Mutations in a nanobody designed against a Dyadobacter DNA-binding protein

The starting design was a 121-residue nanobody that sat against a mostly helical face of its target, a UPF0278-family DNA-binding protein from Dyadobacter, or possibly one domain of it. All structures and binding effects here were computed and would need confirmation by experiment.

Target sequence: MDQLDSFDRDIHSMTGFIENIENALALLSLDCNADPAVYAELVRNKMDYAGLLEDVKKKREAYIVSRQQNATGKATAATKKEYDRRNKAYLSTRSNYLKPGDN

Starting nanobody: QVQLQESGGGLVQAGGSLRLSCAASRSLSGPNSMNWYRQPPGMQRELVATIKDFDLTNYADSVKGRFTISRDRARNTVYLQMNSLKPEDTGVYYCNARQISLERLRISNYWGQGTQVTVSS

Numbering is sequential along each chain, without an antibody scheme, and mutated positions always belong to the binder. In CDR1, P31 rested on target F17 and I21. In CDR2, D53, F54 and L56 gathered around target Y49, while K52 formed a salt bridge with target D48 and a hydrogen bond with N45. In CDR3, R98 paired with target E41, and I100, L102, L105 and I107 covered a largely nonpolar stretch including target A24, L28, V38 and L42.

The first trial modeled N to E at position 58, I to D at 100 and L to V at 105, which appeared to impair binding severely. No reliable pose emerged. Binder N58 had made no steady contact, but I100 had packed against target E41 and L42. An aspartate there would replace a nonpolar group with a negative charge beside a glutamate, a plausible cause of the loss.

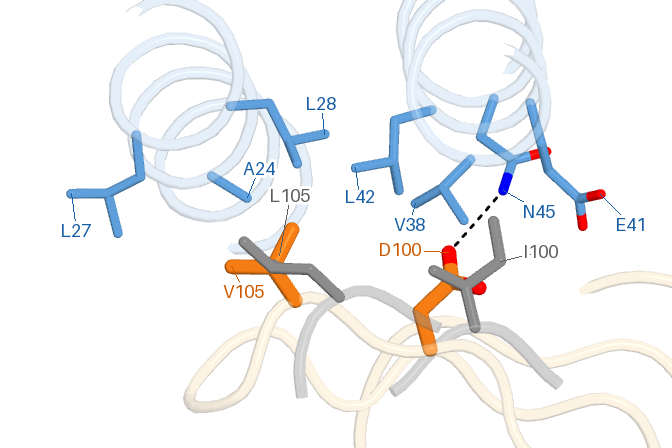
L to V at 105 and I to D at 100 near target L28, E41 and L42, with old side chains gray, new ones orange and target residues blue. Here and below, any dashes link polar atoms that lie close in one sampled model; the text counts only contacts that most of the models share.

With D to T at position 53, T to I at 57 and I to T at 107, predicted binding was about on par with the starting design, which was retained. Binder T53 still packed against target F17 and Y49, with a backbone hydrogen bond to Y49, so aspartate seemed dispensable. Position 57 stayed out of contact. The smaller, more polar T107 only grazed target V38 and E41, and binder K52 lost its hydrogen bond to target N45, with little net effect.

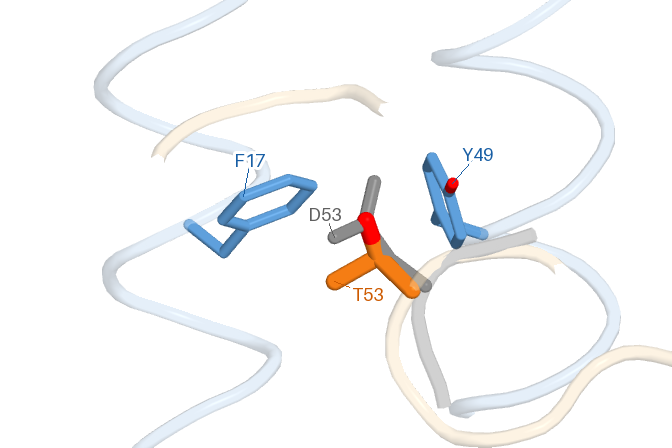
D to T at 53 beside target F17 and Y49.

The variant carrying K to R at position 52, D to P at 53 and L to V at 105 was predicted to be an improved binder and became the best design so far. In a shifted pose, binder R52 kept the salt bridge to target D48 but not the contacts with N45 and Y49. P53 lay against target F17 and Y49 with a backbone hydrogen bond to Y49, and its rigid, nonpolar ring may have suited these aromatics. V105 touched target L28 and V38 instead of A24 and L28. No mutation could be credited individually.

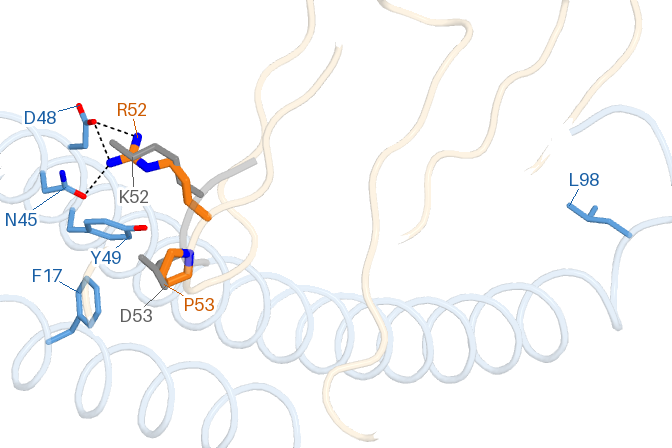
K to R at 52 and D to P at 53 with target F17, D48 and Y49.

Modeling P to L at position 53, F to Y at 54 and V to L at 105 suggested weaker binding, and the mutations were dropped. Binder L53 kept the proline's contacts and reached target N103, while L105 returned to target A24 and L28. Y54 gained target L52, Y97 and L98 but left S13 and F17. Its hydroxyl may have displaced the ring from a favorable seat, although the contacts did not clearly explain the decline.

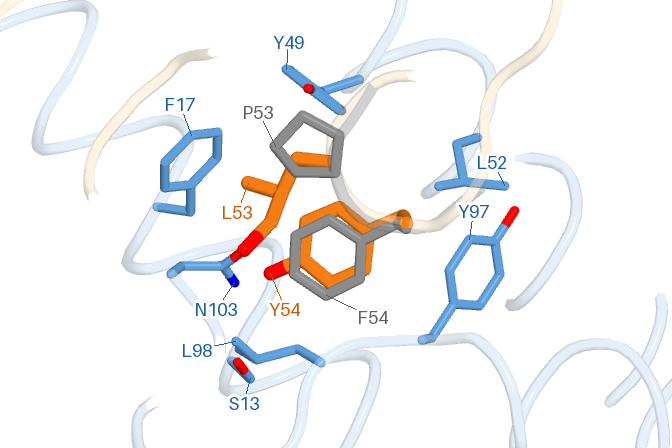
F to Y at 54 and P to L at 53 near target F17, Y49 and Y97, with the old binder laid onto the new pose.

After P to K at position 53, R to S at 98, V to I at 105 and I to V at 107, predicted binding was far looser than for the best design so far, with no dependable pose. The exchanges at 105 and 107 were conservative. The likelier causes were the charged lysine beside target F17 and Y49, and a serine that could not preserve the salt bridge to target E41.

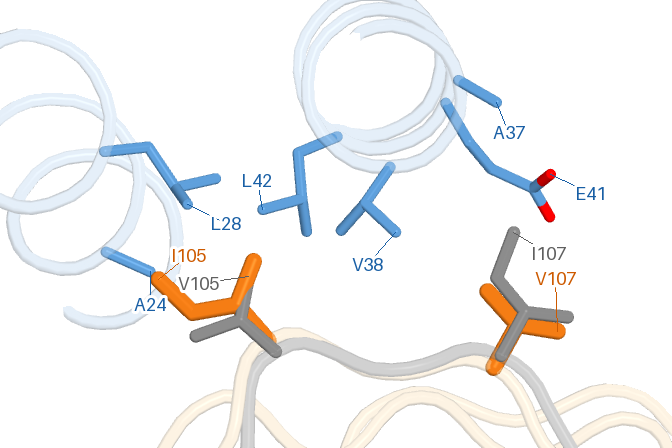
V to I at 105 and I to V at 107 near target L28 and V38, laid onto the earlier pose.

The variant with R to P at position 52, L to V at 56 and I to F at 100 was predicted to be a much poorer binder and could not be placed reliably. Proline removed the charge that had paired with target D48. Valine shortened the side chain touching target Y49, and phenylalanine may have been too bulky against target E41 and L42.

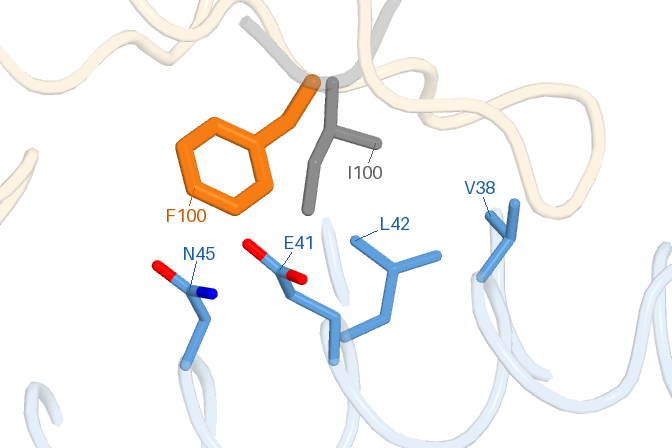
I to F at 100 near target E41 and L42, laid onto the earlier pose.

The next model contained P to V at position 31, L to N at 102 and V to N at 105, which appeared to weaken binding greatly. No convincing complex formed. Valine kept position 31 nonpolar, but the asparagines replaced side chains that had packed on target N20 and L42, and on L28 and V38, respectively. Polar amides on this mostly hydrophobic surface may have shed water without finding replacement hydrogen bonds.

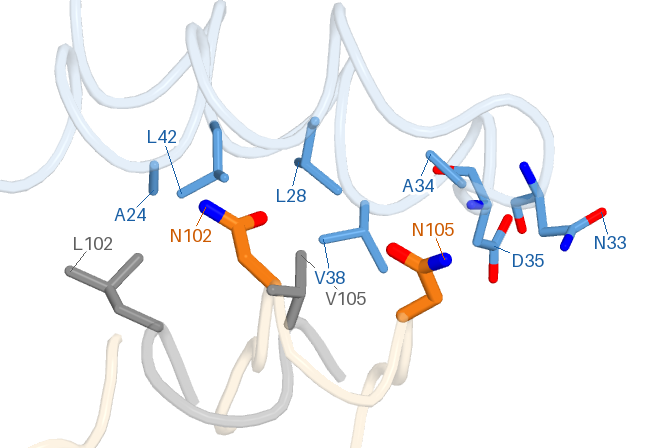
L to N at 102 and V to N at 105 near target L28, V38 and L42, laid onto the earlier pose.

With L to Y at position 56, R to K at 98, L to Y at 102 and V to L at 105, binding was expected to be far looser, and the pose was unresolved. The tyrosines added bulk where leucines had met target Y49, N20 and L42. Lysine kept the charge facing target E41 but lacked arginine's reach and multiple hydrogen-bond donors. Any of these differences could have mattered.

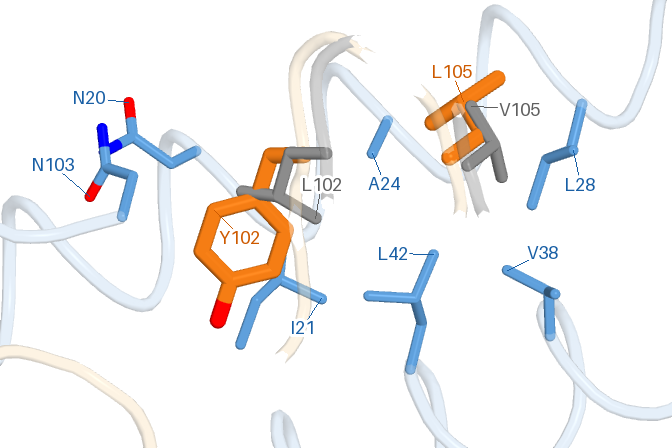
L to Y at 102 and V to L at 105 near target N20, L28 and L42.

The combination of P to A at position 31, L to I at 56 and R to G at 98 gave a severely impaired binder in the prediction, without a trustworthy pose. Glycine eliminated the salt bridge to target E41, perhaps the largest loss. Alanine also offered less surface to target F17 and I21, and isoleucine branched closer to the backbone than the leucine that had met target Y49.

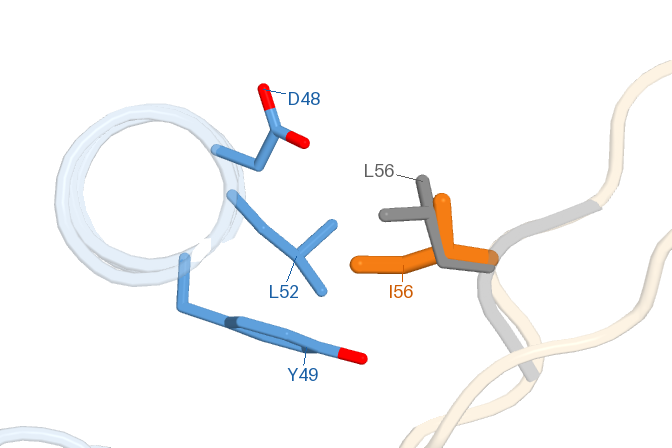
L to I at 56 near target Y49 and L52, laid onto the earlier pose.

Modeling G to K at position 30, R to Y at 52, L to V at 102 and R to Y at 106 indicated much weaker binding and yielded no credible pose. Binder G30 and R106 had only brushed target F17 and V38, while L102 had packed on target N20 and L42. Tyrosine at 52, like proline earlier, could not form a salt bridge with target D48, which may have contributed.

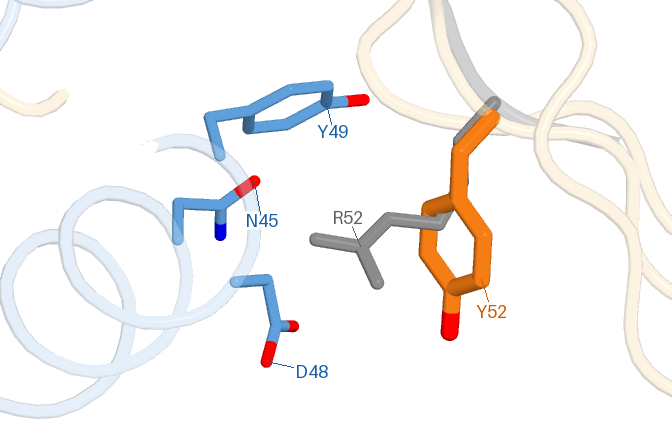
R to Y at 52 near target N45, D48 and Y49, laid onto the earlier pose.

With P to V at position 31, N to H at 32, E to R at 103 and S to D at 108, predicted binding was tighter, and this variant became the best design so far. The pose shifted, and binder V31 left target F17 to pack on I21, L42 and N45, a partly hydrophobic site suited to valine. Binder V105 gained target A34 and I107 gained A37, while L102 left target N20. The other mutated residues made no steady contact but could have acted through loop shape or charge. The result suggested that the asparagines, rather than V31, had caused the earlier decline.

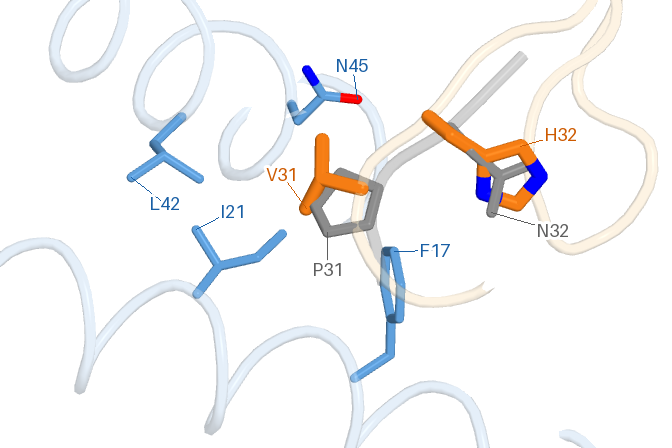
P to V at 31 and N to H at 32 near target I21, L42 and N45.

The variant with L to D at position 56, R to K at 98 and I to M at 100 was predicted to be a far poorer binder, and its placement was uncertain. Aspartate put a charge where leucine had packed against target Y49, close to the acidic D48. Lysine again altered the partner of target E41, and flexible methionine may have fitted target L42 less well than isoleucine.

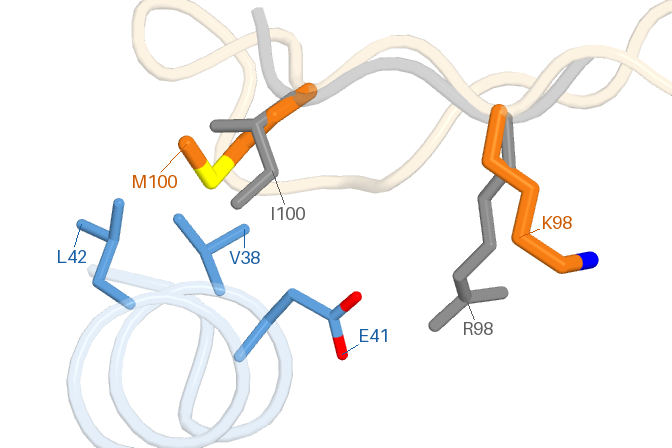
I to M at 100 and R to K at 98 near target E41 and L42, laid onto the earlier pose.

The following model carried P to W at position 53 and methionine in place of I100, V105 and I107, and it appeared to impair binding greatly. Binder W53 preserved the contacts with target F17 and Y49, but the pose moved. M100 retained only target L42, M105 touched L27 and L28, and M107 traded A37 and V38 for E41. Binder V31 lost all its packing, although H32 gained a hydrogen bond to target N45. The longer side chains may have pushed the nanobody out of register.

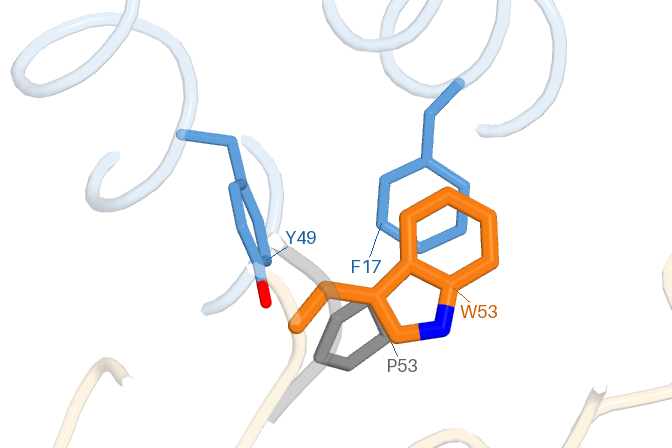
P to W at 53 beside target F17 and Y49.

With L to G at position 102, I to A at 107 and N to E at 109, predicted binding was tighter, making this the best design so far. Binder G102 gave up the leucine's contact with target A24, A107 only grazed target V38, and position 109 stayed out of contact. In the shifted pose, binder V105 left target A34 for A24 and L27, and D55 gained packing on target N96. Trimming CDR3 may have let the nanobody settle better. Since asparagine, tyrosine and valine at 102 had all appeared in poorer variants, glycine's small size or backbone freedom might have helped, but its effect was not isolated.

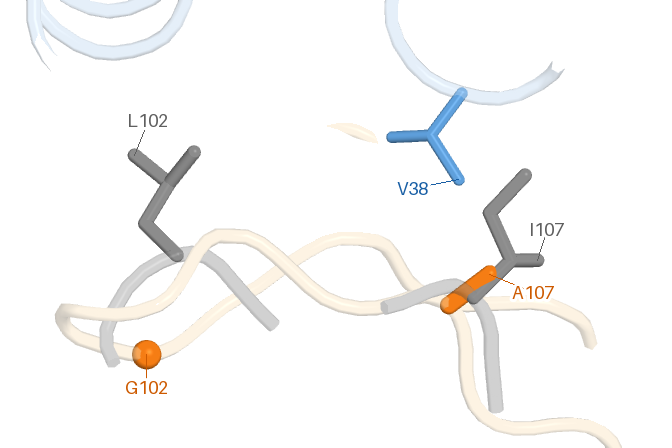
I to A at 107 and L to G at 102 with target V38, with the old binder laid onto the new pose.

The variant with S to L at position 29, G to E at 30, F to L at 54 and D to P at 55 was predicted to be a severely impaired binder and had no reliable pose. Positions 29 and 30 had made little or no contact. Binder F54, however, had lain among target S13, M14, F17, Y49, L52, Y97 and N103, an aromatic-rich pocket that leucine probably filled less well. Proline also removed the carboxylate of D55, which had hydrogen-bonded to target N96.

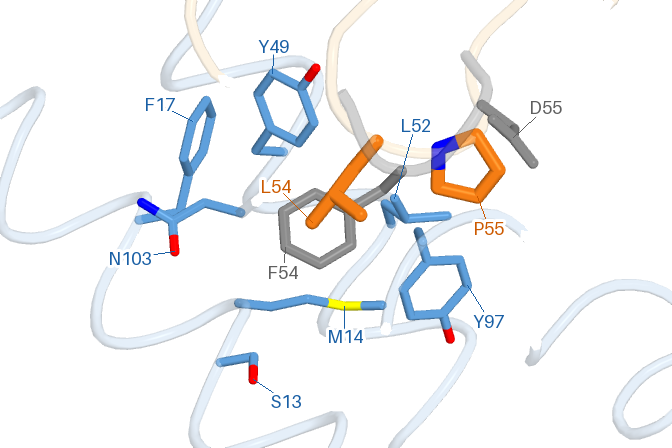
F to L at 54 and D to P at 55 near target F17, Y49 and N96, laid onto the earlier pose.

Modeling F to M at position 54, L to G at 56 and R to Y at 98 pointed to far weaker binding, with no convincing placement. Methionine offered no flat ring to the pocket, glycine removed the packing on target Y49 and L52, and tyrosine could not balance the charge of target E41. These effects could not be separated.

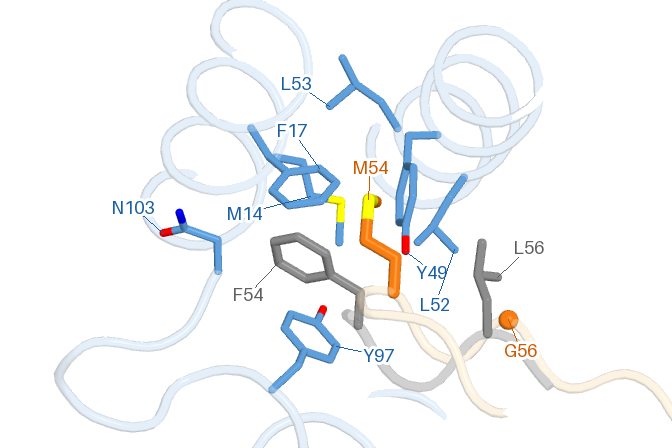
F to M at 54 and L to G at 56 near target F17, Y49 and L52, laid onto the earlier pose.

With F to I at position 54, D to E at 55 and R to S at 104, predicted binding was much looser than for the best design so far, and the pose was undefined. Binder R104 had only brushed target L28, D31 and N33. Loss of the ring at 54 was a likelier cause, though the longer glutamate might also have disturbed the hydrogen bond to target N96.

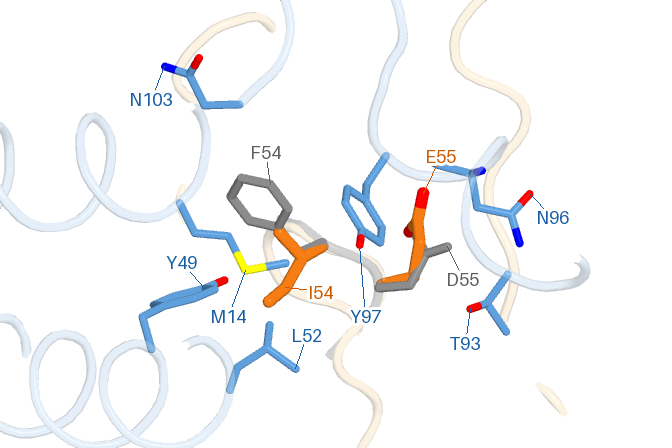
F to I at 54 and D to E at 55 near target Y49, N96 and Y97, laid onto the earlier pose.

The best design overall was the one that introduced G102, A107 and E109, and it also carried V31, H32, R52, P53, R103, V105 and D108. It was predicted to bind far better than the starting design, with a confidently modeled interface.

Final nanobody: QVQLQESGGGLVQAGGSLRLSCAASRSLSGVHSMNWYRQPPGMQRELVATIRPFDLTNYADSVKGRFTISRDRARNTVYLQMNSLKPEDTGVYYCNARQISGRRVRADEYWGQGTQVTVSS

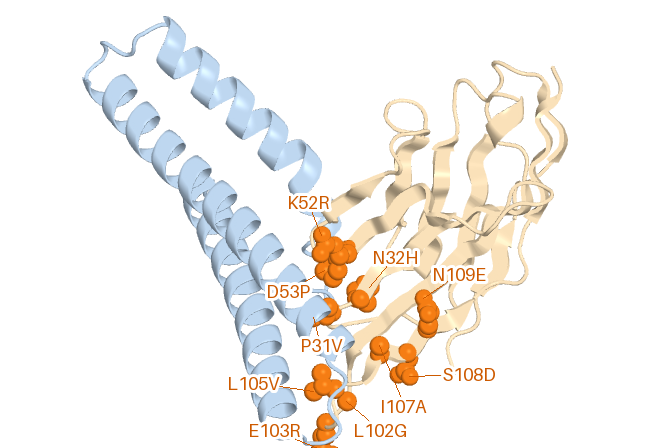
The final complex, with the target pale blue, the binder pale orange and side chains that differ from the start as orange spheres.

For this target, the predictions favored a hydrophobic center flanked by salt bridges. In CDR2, they favored phenylalanine at 54 in the pocket lined by target M14, F17, Y49 and Y97, with a compact proline at 53 and leucine at 56 around Y49. Binder R52 paired with target D48 and hydrogen-bonded to N45, R98 paired with target E41, and D55 hydrogen-bonded to target N96. Framework R73, never varied, added a salt bridge to target D102 and a hydrogen bond to the N96 backbone. Branched aliphatic residues suited the remaining surface: binder V31 on target I21 and L42, I100 on V38 and L42, and V105 on A24, L27 and L28. Small residues sufficed at 102 and 107.

The predictions disfavored replacing binder F54, L56, R98 or I100, removing the positive charge at 52, and placing polar or bulky side chains on the nonpolar surface beneath CDR3. Because every trial combined several mutations, these preferences remained inferences from recurring patterns.